Designing a minibinder against a Bacillota transcriptional regulator

The target is a DNA-binding transcriptional regulator from Bacillota, or possibly one domain of it: MEINTKRKVLAQAILALETEEDCNLLLEDLCTIKEIEDMAHRFEIAYLLSQGKTFIDVEKLTGASSATISRVNRCLKHGKGYRNIIEKMKKDHTLE

The starting binder is a helical protein of 81 residues: WEELEKEFFDVIFEVFDEIDEAQAQGQGNQQQVQQKPDAAREAMIKYERIDRRRQQGQDGEDEEELERELRALIRELRALL

Predicted starting complex, target first:
């Protein structure tokens, strides 16, 4: 079994971030503006859904398409990434 | 339940993909293009209602009933394909 060294190095760089400023600086260098906006948009949808907002509520609040909301919803339901980080941020009082 | 939920998402994403493909190719068929997106959106809303009933726990409504409803919804989506 080979280790994906590139993915591992990226994960360690992300884990080394300590401030919002450093995170923004890294994202600005790694990503296009559109990529950052898309990621922030999907995270907002995940957060709203995790709060118990309905599909209709999320459409109204974000302007997102049904396809986008559905894909984020599937990840929230069957994945661990959104749930784990949202739960941690709520415990740290970073999110409400 | 989880397997059935995964099937729902697989099918609805096939519907969404087909909508995107039709829009890229056809653009002029406004009626057909509008019907599928509306039906897919309504299916997600129905799924949400079923899922919320299930999450509210073991009320008087059996797991079997919720599974029948979700299977019916999946069949409805497959008919759009």
């Amino acid at each position: 079994m080979e280790i994906n060294t590139k993915r591992k190095v990226l994960a360690q760089a992300i884990l080394a971030l300590e401030t919002e400023e450093d995170c923004n600086l890294l994202l600005e260098d790694l990503c296009t503006i559109k990529e950052i906006e898309d990621m922030a948009h999907r995270f907002e949808i995940a957060y709203l859904l995790s709060q118990g907002k309905t599909f209709i509520d999320v459409e109204k609040l974000t302007g997102a398409s049904s396809a986008t909301i559905s894909r984020v919803n599937r990840c929230l339901k069957h994945g661990k990434g959104y749930r784990n980080i949202i739960e941690k941020m709520k415990k740290d009082h970073t999110l409400e | 339940w989880e397997e059935l939920e995964k099937e729902f998402f697989d099918v609805i994403f096939e519907v969404f993909d087909e909508i995107d493909e039709a829009q890229a190719q056809g653009q002029g068929n406004q009626q057909q293009v509008q019907q599928k997106p509306d039906a897919a959106r309504e299916a997600m809303i129905k799924y949400e209602r079923i899922d919320r009933r299930r999450q509210q726990g073991q009320d008087g409504e059996d797991e079997e009933e919720l599974e029948r409803e979700l299977r019916a919804l999946i069949r409805e989506l497959r008919a759009l394909l």

The site includes a helical stretch of the target from Ser66 to His78, where Arg71, Arg74 and Lys77 supply positive charge. Beside it, a loop from Gly52 to Thr54 leads into a helix bearing Phe55, Ile56 and Glu59. The binder meets this surface with its first two helices. Every structure and outcome described here is computed, not measured. Each variant is compared with its parent, the best design up to that point.

The first variant changes glutamate 5 to serine, arginine 41 to tyrosine and methionine 44 to isoleucine, and is predicted to weaken binding greatly. In the parent, Glu5 engages the target's Lys77 and His78, Arg41 forms a salt bridge with its Glu59, and Met44 rests against its Phe55 and Ser70. The variant has no reliable pose, so its contacts cannot be read.

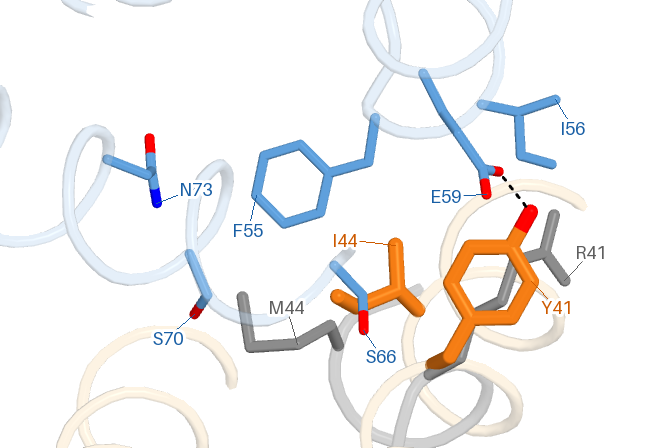
Arginine 41 to tyrosine and methionine 44 to isoleucine near the target's Phe55 and Glu59, with old side chains gray, new ones orange and target residues blue. Throughout, dashed lines are the polar contacts of just the one model drawn; the description keeps to bonds found in a majority of the models.

Mutating glutamate 5 to tyrosine and phenylalanine 9 to glutamine is predicted to be highly deleterious. The parent's Phe9 lies against the target's Arg74 and His78, a setting that often suits an aromatic ring. Losing that ring or the neighboring charge could explain why the binder cannot be placed with confidence.

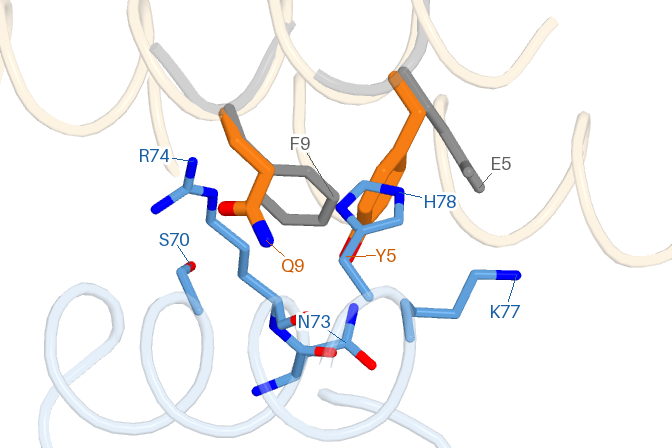
Phenylalanine 9 to glutamine and glutamate 5 to tyrosine, laid onto the parent's pose near the target's Arg74, Lys77 and His78.

With glutamate 2 to isoleucine, glutamate 5 to arginine and phenylalanine 16 to isoleucine, the design is expected to be a much weaker binder. Its pose is uncertain. Glu2 only grazes the target's His78, but Arg5 would bring positive charge toward the target's Lys77, and Ile16 may cover its Ser66 and Ala67 less well than a flat ring.

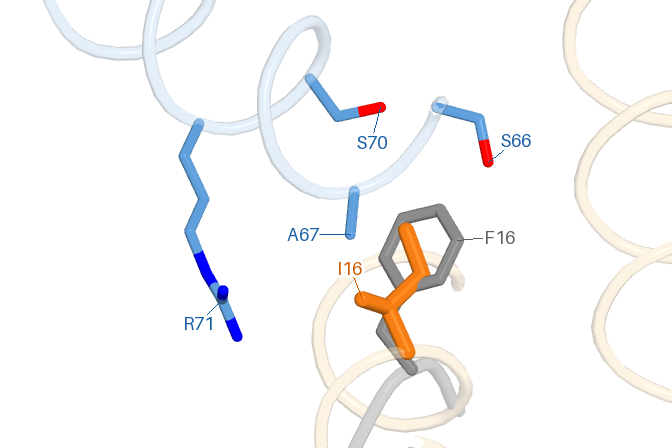
Phenylalanine 16 to isoleucine near the target's Ser66 and Ala67.

Combining phenylalanine 13 to leucine, methionine 44 to phenylalanine and glutamate 48 to lysine is predicted to be very harmful. The parent's Phe13 contacts the target's Ser70, Arg71 and Arg74, while Glu48 lies against the target's Thr54 and Phe55 and hydrogen-bonds to the Phe55 backbone. Lysine cannot accept such a bond, but with no dependable pose, the cause remains open.

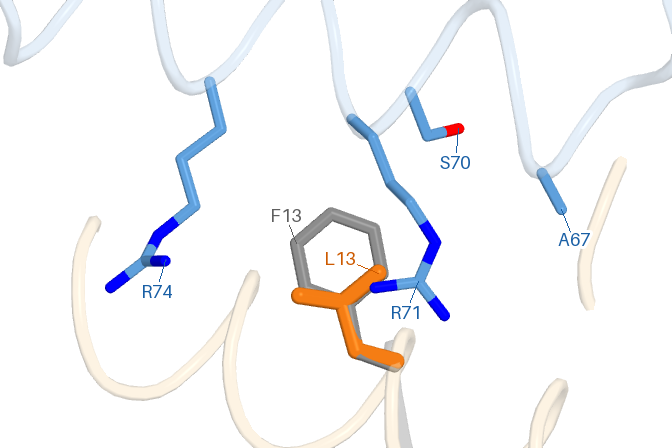
Phenylalanine 13 to leucine, laid onto the parent's pose near the target's Ser70, Arg71 and Arg74.

The next variant carries phenylalanine 9 to isoleucine, aspartate 17 to asparagine and arginine 41 to isoleucine, which together are predicted to weaken binding sharply. No trustworthy pose emerges. Besides removing a ring, the mutations neutralize the partners of the target's Arg71 and Glu59, presumably costing salt bridges on both helices.

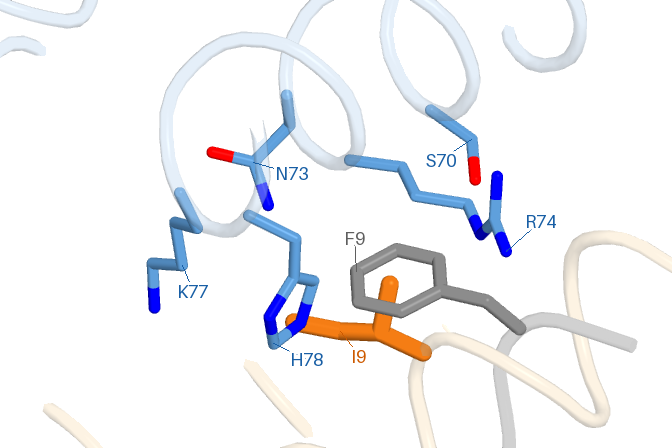
Phenylalanine 9 to isoleucine near the target's Arg74 and His78.

Changing phenylalanine 13 to histidine, aspartate 51 to leucine and arginine 52 to tyrosine is predicted to be neutral. His13 keeps the old packing and adds a hydrogen bond to the target's Ser70. Leu51 gives up the salt bridge to the target's Lys77, and Tyr52 loses the hydrogen bonds to the backbone of its Gly52 and Lys53. The binder's Phe9 and Tyr47 now lean on that Lys77, so gains may offset losses.

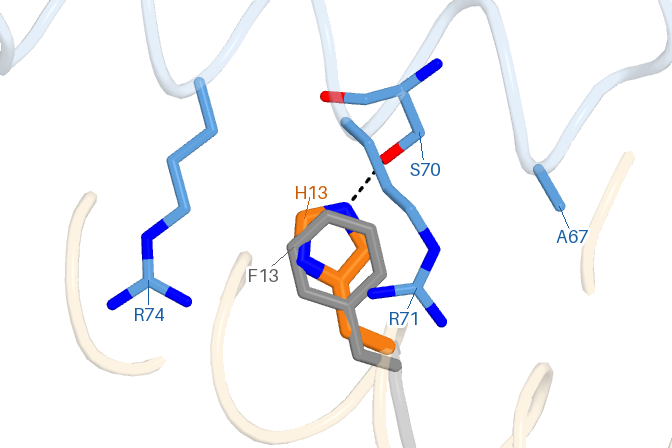
Phenylalanine 13 to histidine near the target's Ser70, Arg71 and Arg74.

Aspartate 17 to glutamate, arginine 41 to glutamate and glutamate 48 to valine yield what is expected to be a far weaker binder, without a settled pose. Glu17 keeps its charge, but Glu41 would probably repel the target's Glu59, and valine's side chain cannot hydrogen-bond to the target's Phe55 backbone.

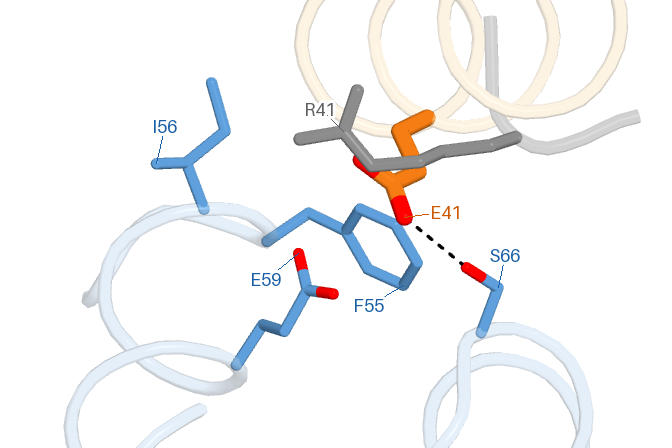
Arginine 41 to glutamate near the target's Phe55 and Glu59.

Pairing phenylalanine 16 to threonine with glutamate 48 to asparagine is predicted to be strongly deleterious. Both side chains shrink, which might loosen packing at the target's Ser66 and Ala67 and at its Thr54 and Phe55. The pose is too uncertain to check this.

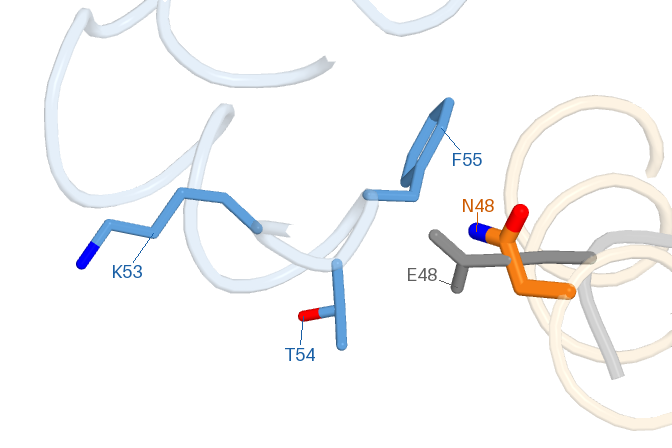
Glutamate 48 to asparagine near the target's Thr54 and Phe55.

Lysine 6 to arginine with phenylalanine 9 to tyrosine is predicted to be harmless. Arg6 rests on the target's His78, which lysine only brushes. Tyr9 preserves the ring contacts with the target's Arg74 and His78 and adds a hydrogen bond to its Asn73. These extra contacts bring no clear gain, and the parent stays.

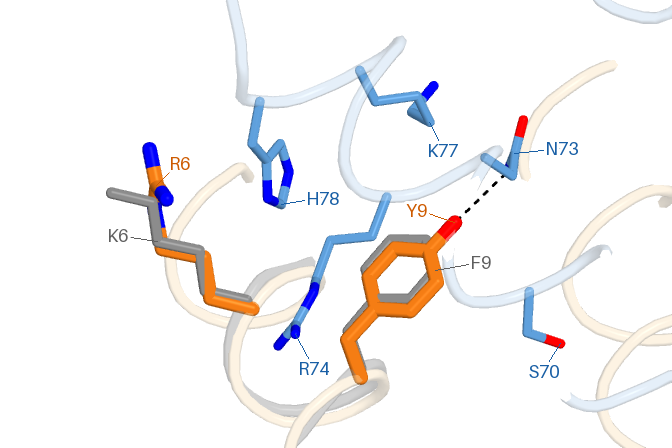
Phenylalanine 9 to tyrosine and lysine 6 to arginine near the target's Asn73, Arg74 and His78.

Mutating leucine 4 to valine and phenylalanine 13 to leucine is predicted to strengthen binding greatly. Position 4 has no lasting target contact in either form, and Leu13 touches the same Ser70, Arg71 and Arg74 of the target as phenylalanine. The binder's Phe9 gains contact with the target's Asn73, while Glu5 loses its salt bridge to the target's Lys77. The smaller leucine may let the helix seat better, though neither mutation is tested alone. This suggests that the earlier Leu13 variant suffered from its mutations at 44 and 48. Val4 and Leu13 are carried forward in the new parent.

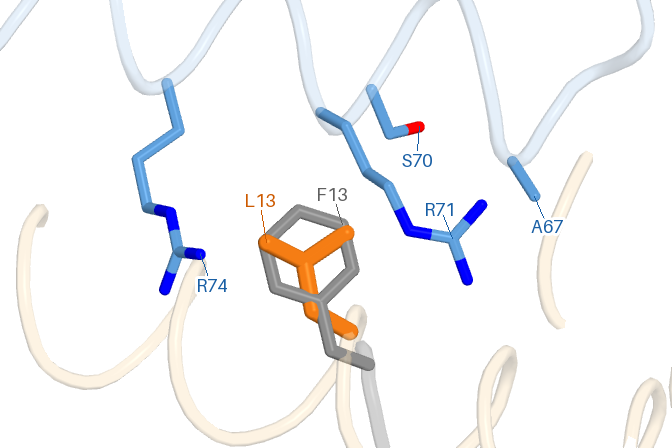
Phenylalanine 13 to leucine near the target's Ser70, Arg71 and Arg74.

Glutamine 32 to alanine and glutamate 65 to glutamine are together predicted to be neutral. These positions, on the binder's second and third helices, make no regular contact with the target before or after.

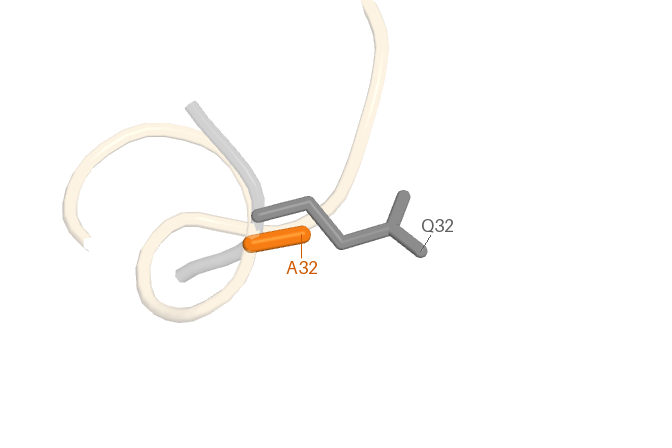
Glutamine 32 to alanine, with no target residue close enough to draw.

A variant with aspartate 20 to glutamate, proline 37 to alanine and glutamine 58 to glycine is predicted to be beneficial. Glu20 keeps the salt bridge that Asp20 makes with the target's Arg71, and the other two positions stay off the interface, so the contacts do not explain the gain. Alanine may suit the second helix better than proline, and glycine may ease the loop that follows. All three mutations pass into the new parent.

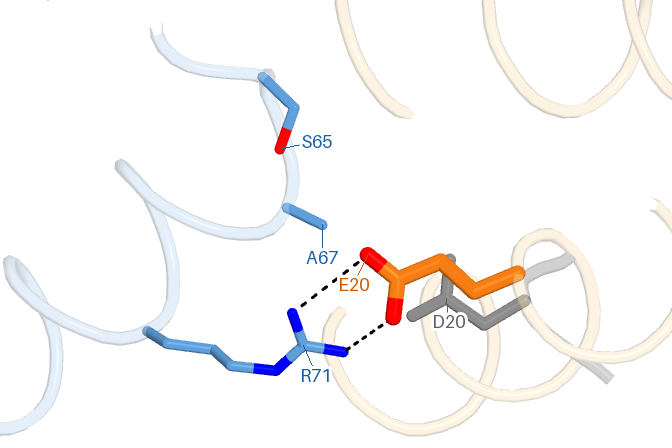
Aspartate 20 to glutamate near the target's Arg71.

Phenylalanine 16 to leucine plus glutamate 48 to aspartate is predicted to weaken binding. In this parent, Phe16 reaches the target's Ser70 as well as Ser66 and Ala67, and leucine misses Ser70. Asp48 retains glutamate's contacts, but the binder's Arg41 loses its packing on the target's Ser66, and Met44 that on its Asn73. The shorter side chains may make for a looser fit.

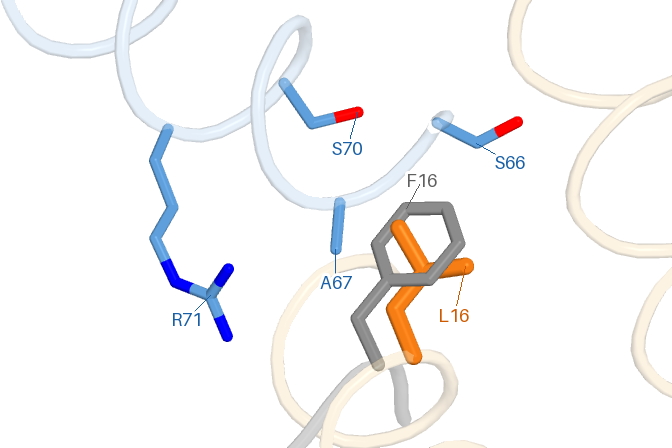
Phenylalanine 16 to leucine near the target's Ser66, Ala67 and Ser70.

Introducing phenylalanine 16 to tryptophan and methionine 44 to phenylalanine is predicted to be harmful. Trp16 also misses the target's Ser70 despite its size, while Phe44 keeps methionine's contacts with the target's Phe55, Ser70 and Asn73. Shape may matter more than bulk at position 16, although Phe44 could also contribute.

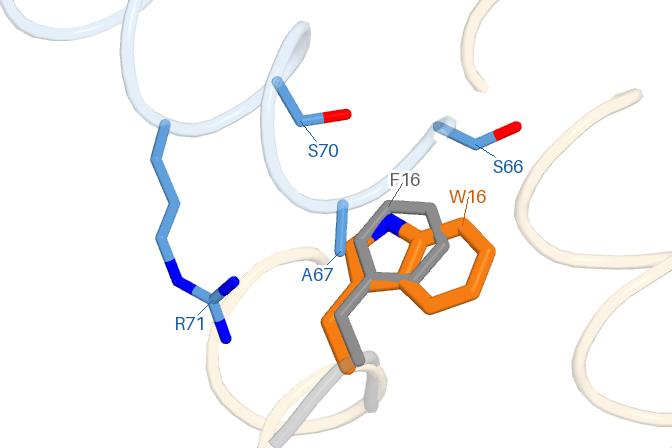
Phenylalanine 16 to tryptophan near the target's Ser66, Ala67 and Ser70.

With lysine 6 to asparagine, leucine 13 back to phenylalanine and glutamate 48 to aspartate, the design is expected to be a weaker binder. Asn6 trades packing on the target's His78 for a hydrogen bond to its Arg74, Phe13 keeps leucine's partners, and Asp48 loses the target's Thr54. Elsewhere, the binder's Glu2, Glu5 and Arg41 gain contacts, but Phe9, Phe16 and Glu20 lose the target's Asn73, Ser70 and Arg71, respectively. This is consistent with leucine seating the first helix better, without isolating the effect.

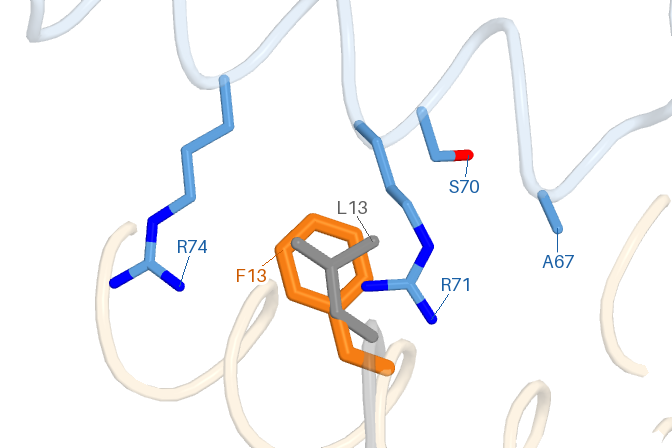
Leucine 13 to phenylalanine near the target's Ser70, Arg71 and Arg74.

Lysine 6 to arginine, isoleucine 19 to valine and glutamine 56 to alanine are predicted to leave binding about the same. Arg6 lies against the target's His78, as lysine does in this parent, and the other two positions are off the interface. The binder's Met44 slips off the target's Ser70 at no evident cost.

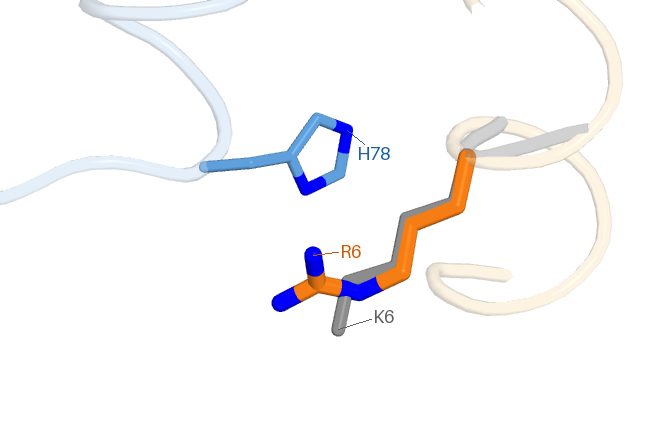
Lysine 6 to arginine beside the target's His78.

Combining lysine 6 to arginine with glutamine 27 to serine is predicted to be harmless. The contact with the target's His78 persists, and position 27 sits in a binder loop that does not engage the target.

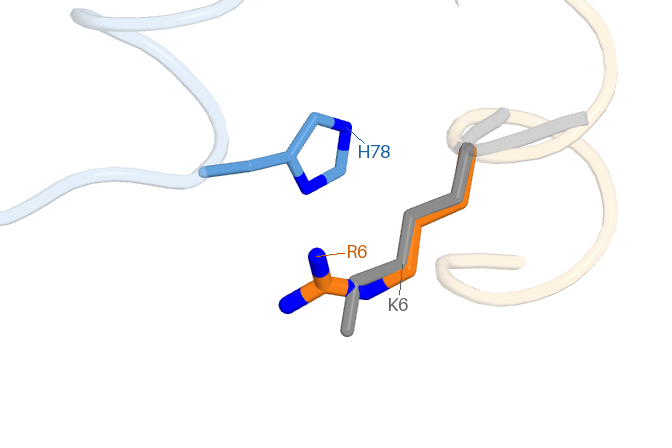
Lysine 6 to arginine near the target's His78.

Lysine 6 to arginine with glutamine 32 to alanine is predicted to be neutral. Ala32 stays off the interface, and Arg6 keeps the target's His78 while the binder's Phe9 loses it. Either long, basic side chain seems to serve at position 6.

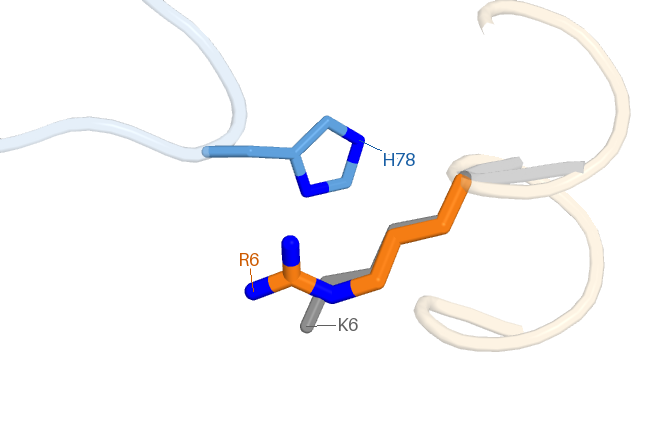
Lysine 6 to arginine next to the target's His78.

The best design carries Val4, Leu13, Glu20, Ala37 and Gly58. It has a confidently modelled interface and is expected to be a much stronger binder than the start: WEEVEKEFFDVILEVFDEIEEAQAQGQGNQQQVQQKADAAREAMIKYERIDRRRQQGGDGEDEEELERELRALIRELRALL

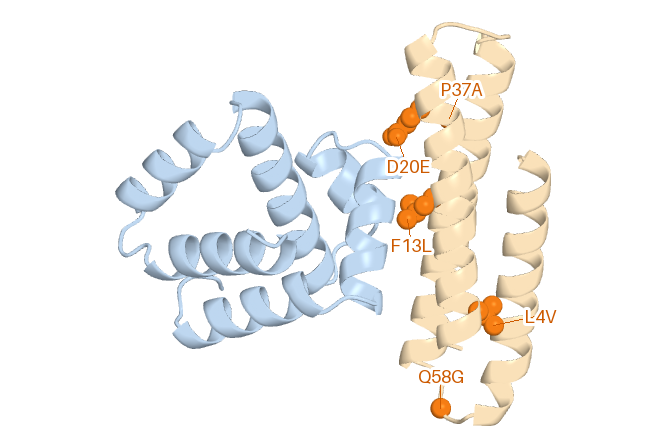
The whole final complex, with the target pale blue, the binder pale orange and side chains that differ from the start as orange spheres.

Because mutations always come in groups, the preferences at individual positions are inferences. On the binder's first helix, the predictions favor a row of packing side chains along the target's Ser66 to His78: phenylalanine or tyrosine at 9, leucine at 13 and phenylalanine at 16. Around them, Asp10 pairs with the target's Arg74, Asp17 and Glu20 with its Arg71, and Glu5 and a lysine or arginine at 6 meet its His78.

On the second helix, the predictions favor Arg41 opposite the target's Glu59, flexible Met44 and hydrophobic Ile45 against its Phe55, and a full-length glutamate at 48 to reach its Thr54 and the Phe55 backbone. The polar contacts of the binder's Asp51 and Arg52 appear more negotiable. They argue against removing the ring at 9, resizing Phe16, reversing the charge at 5, 41 or 48, and otherwise replacing Glu5, Asp17, Arg41, Met44 or Glu48, since every variant that does so is predicted to bind more weakly.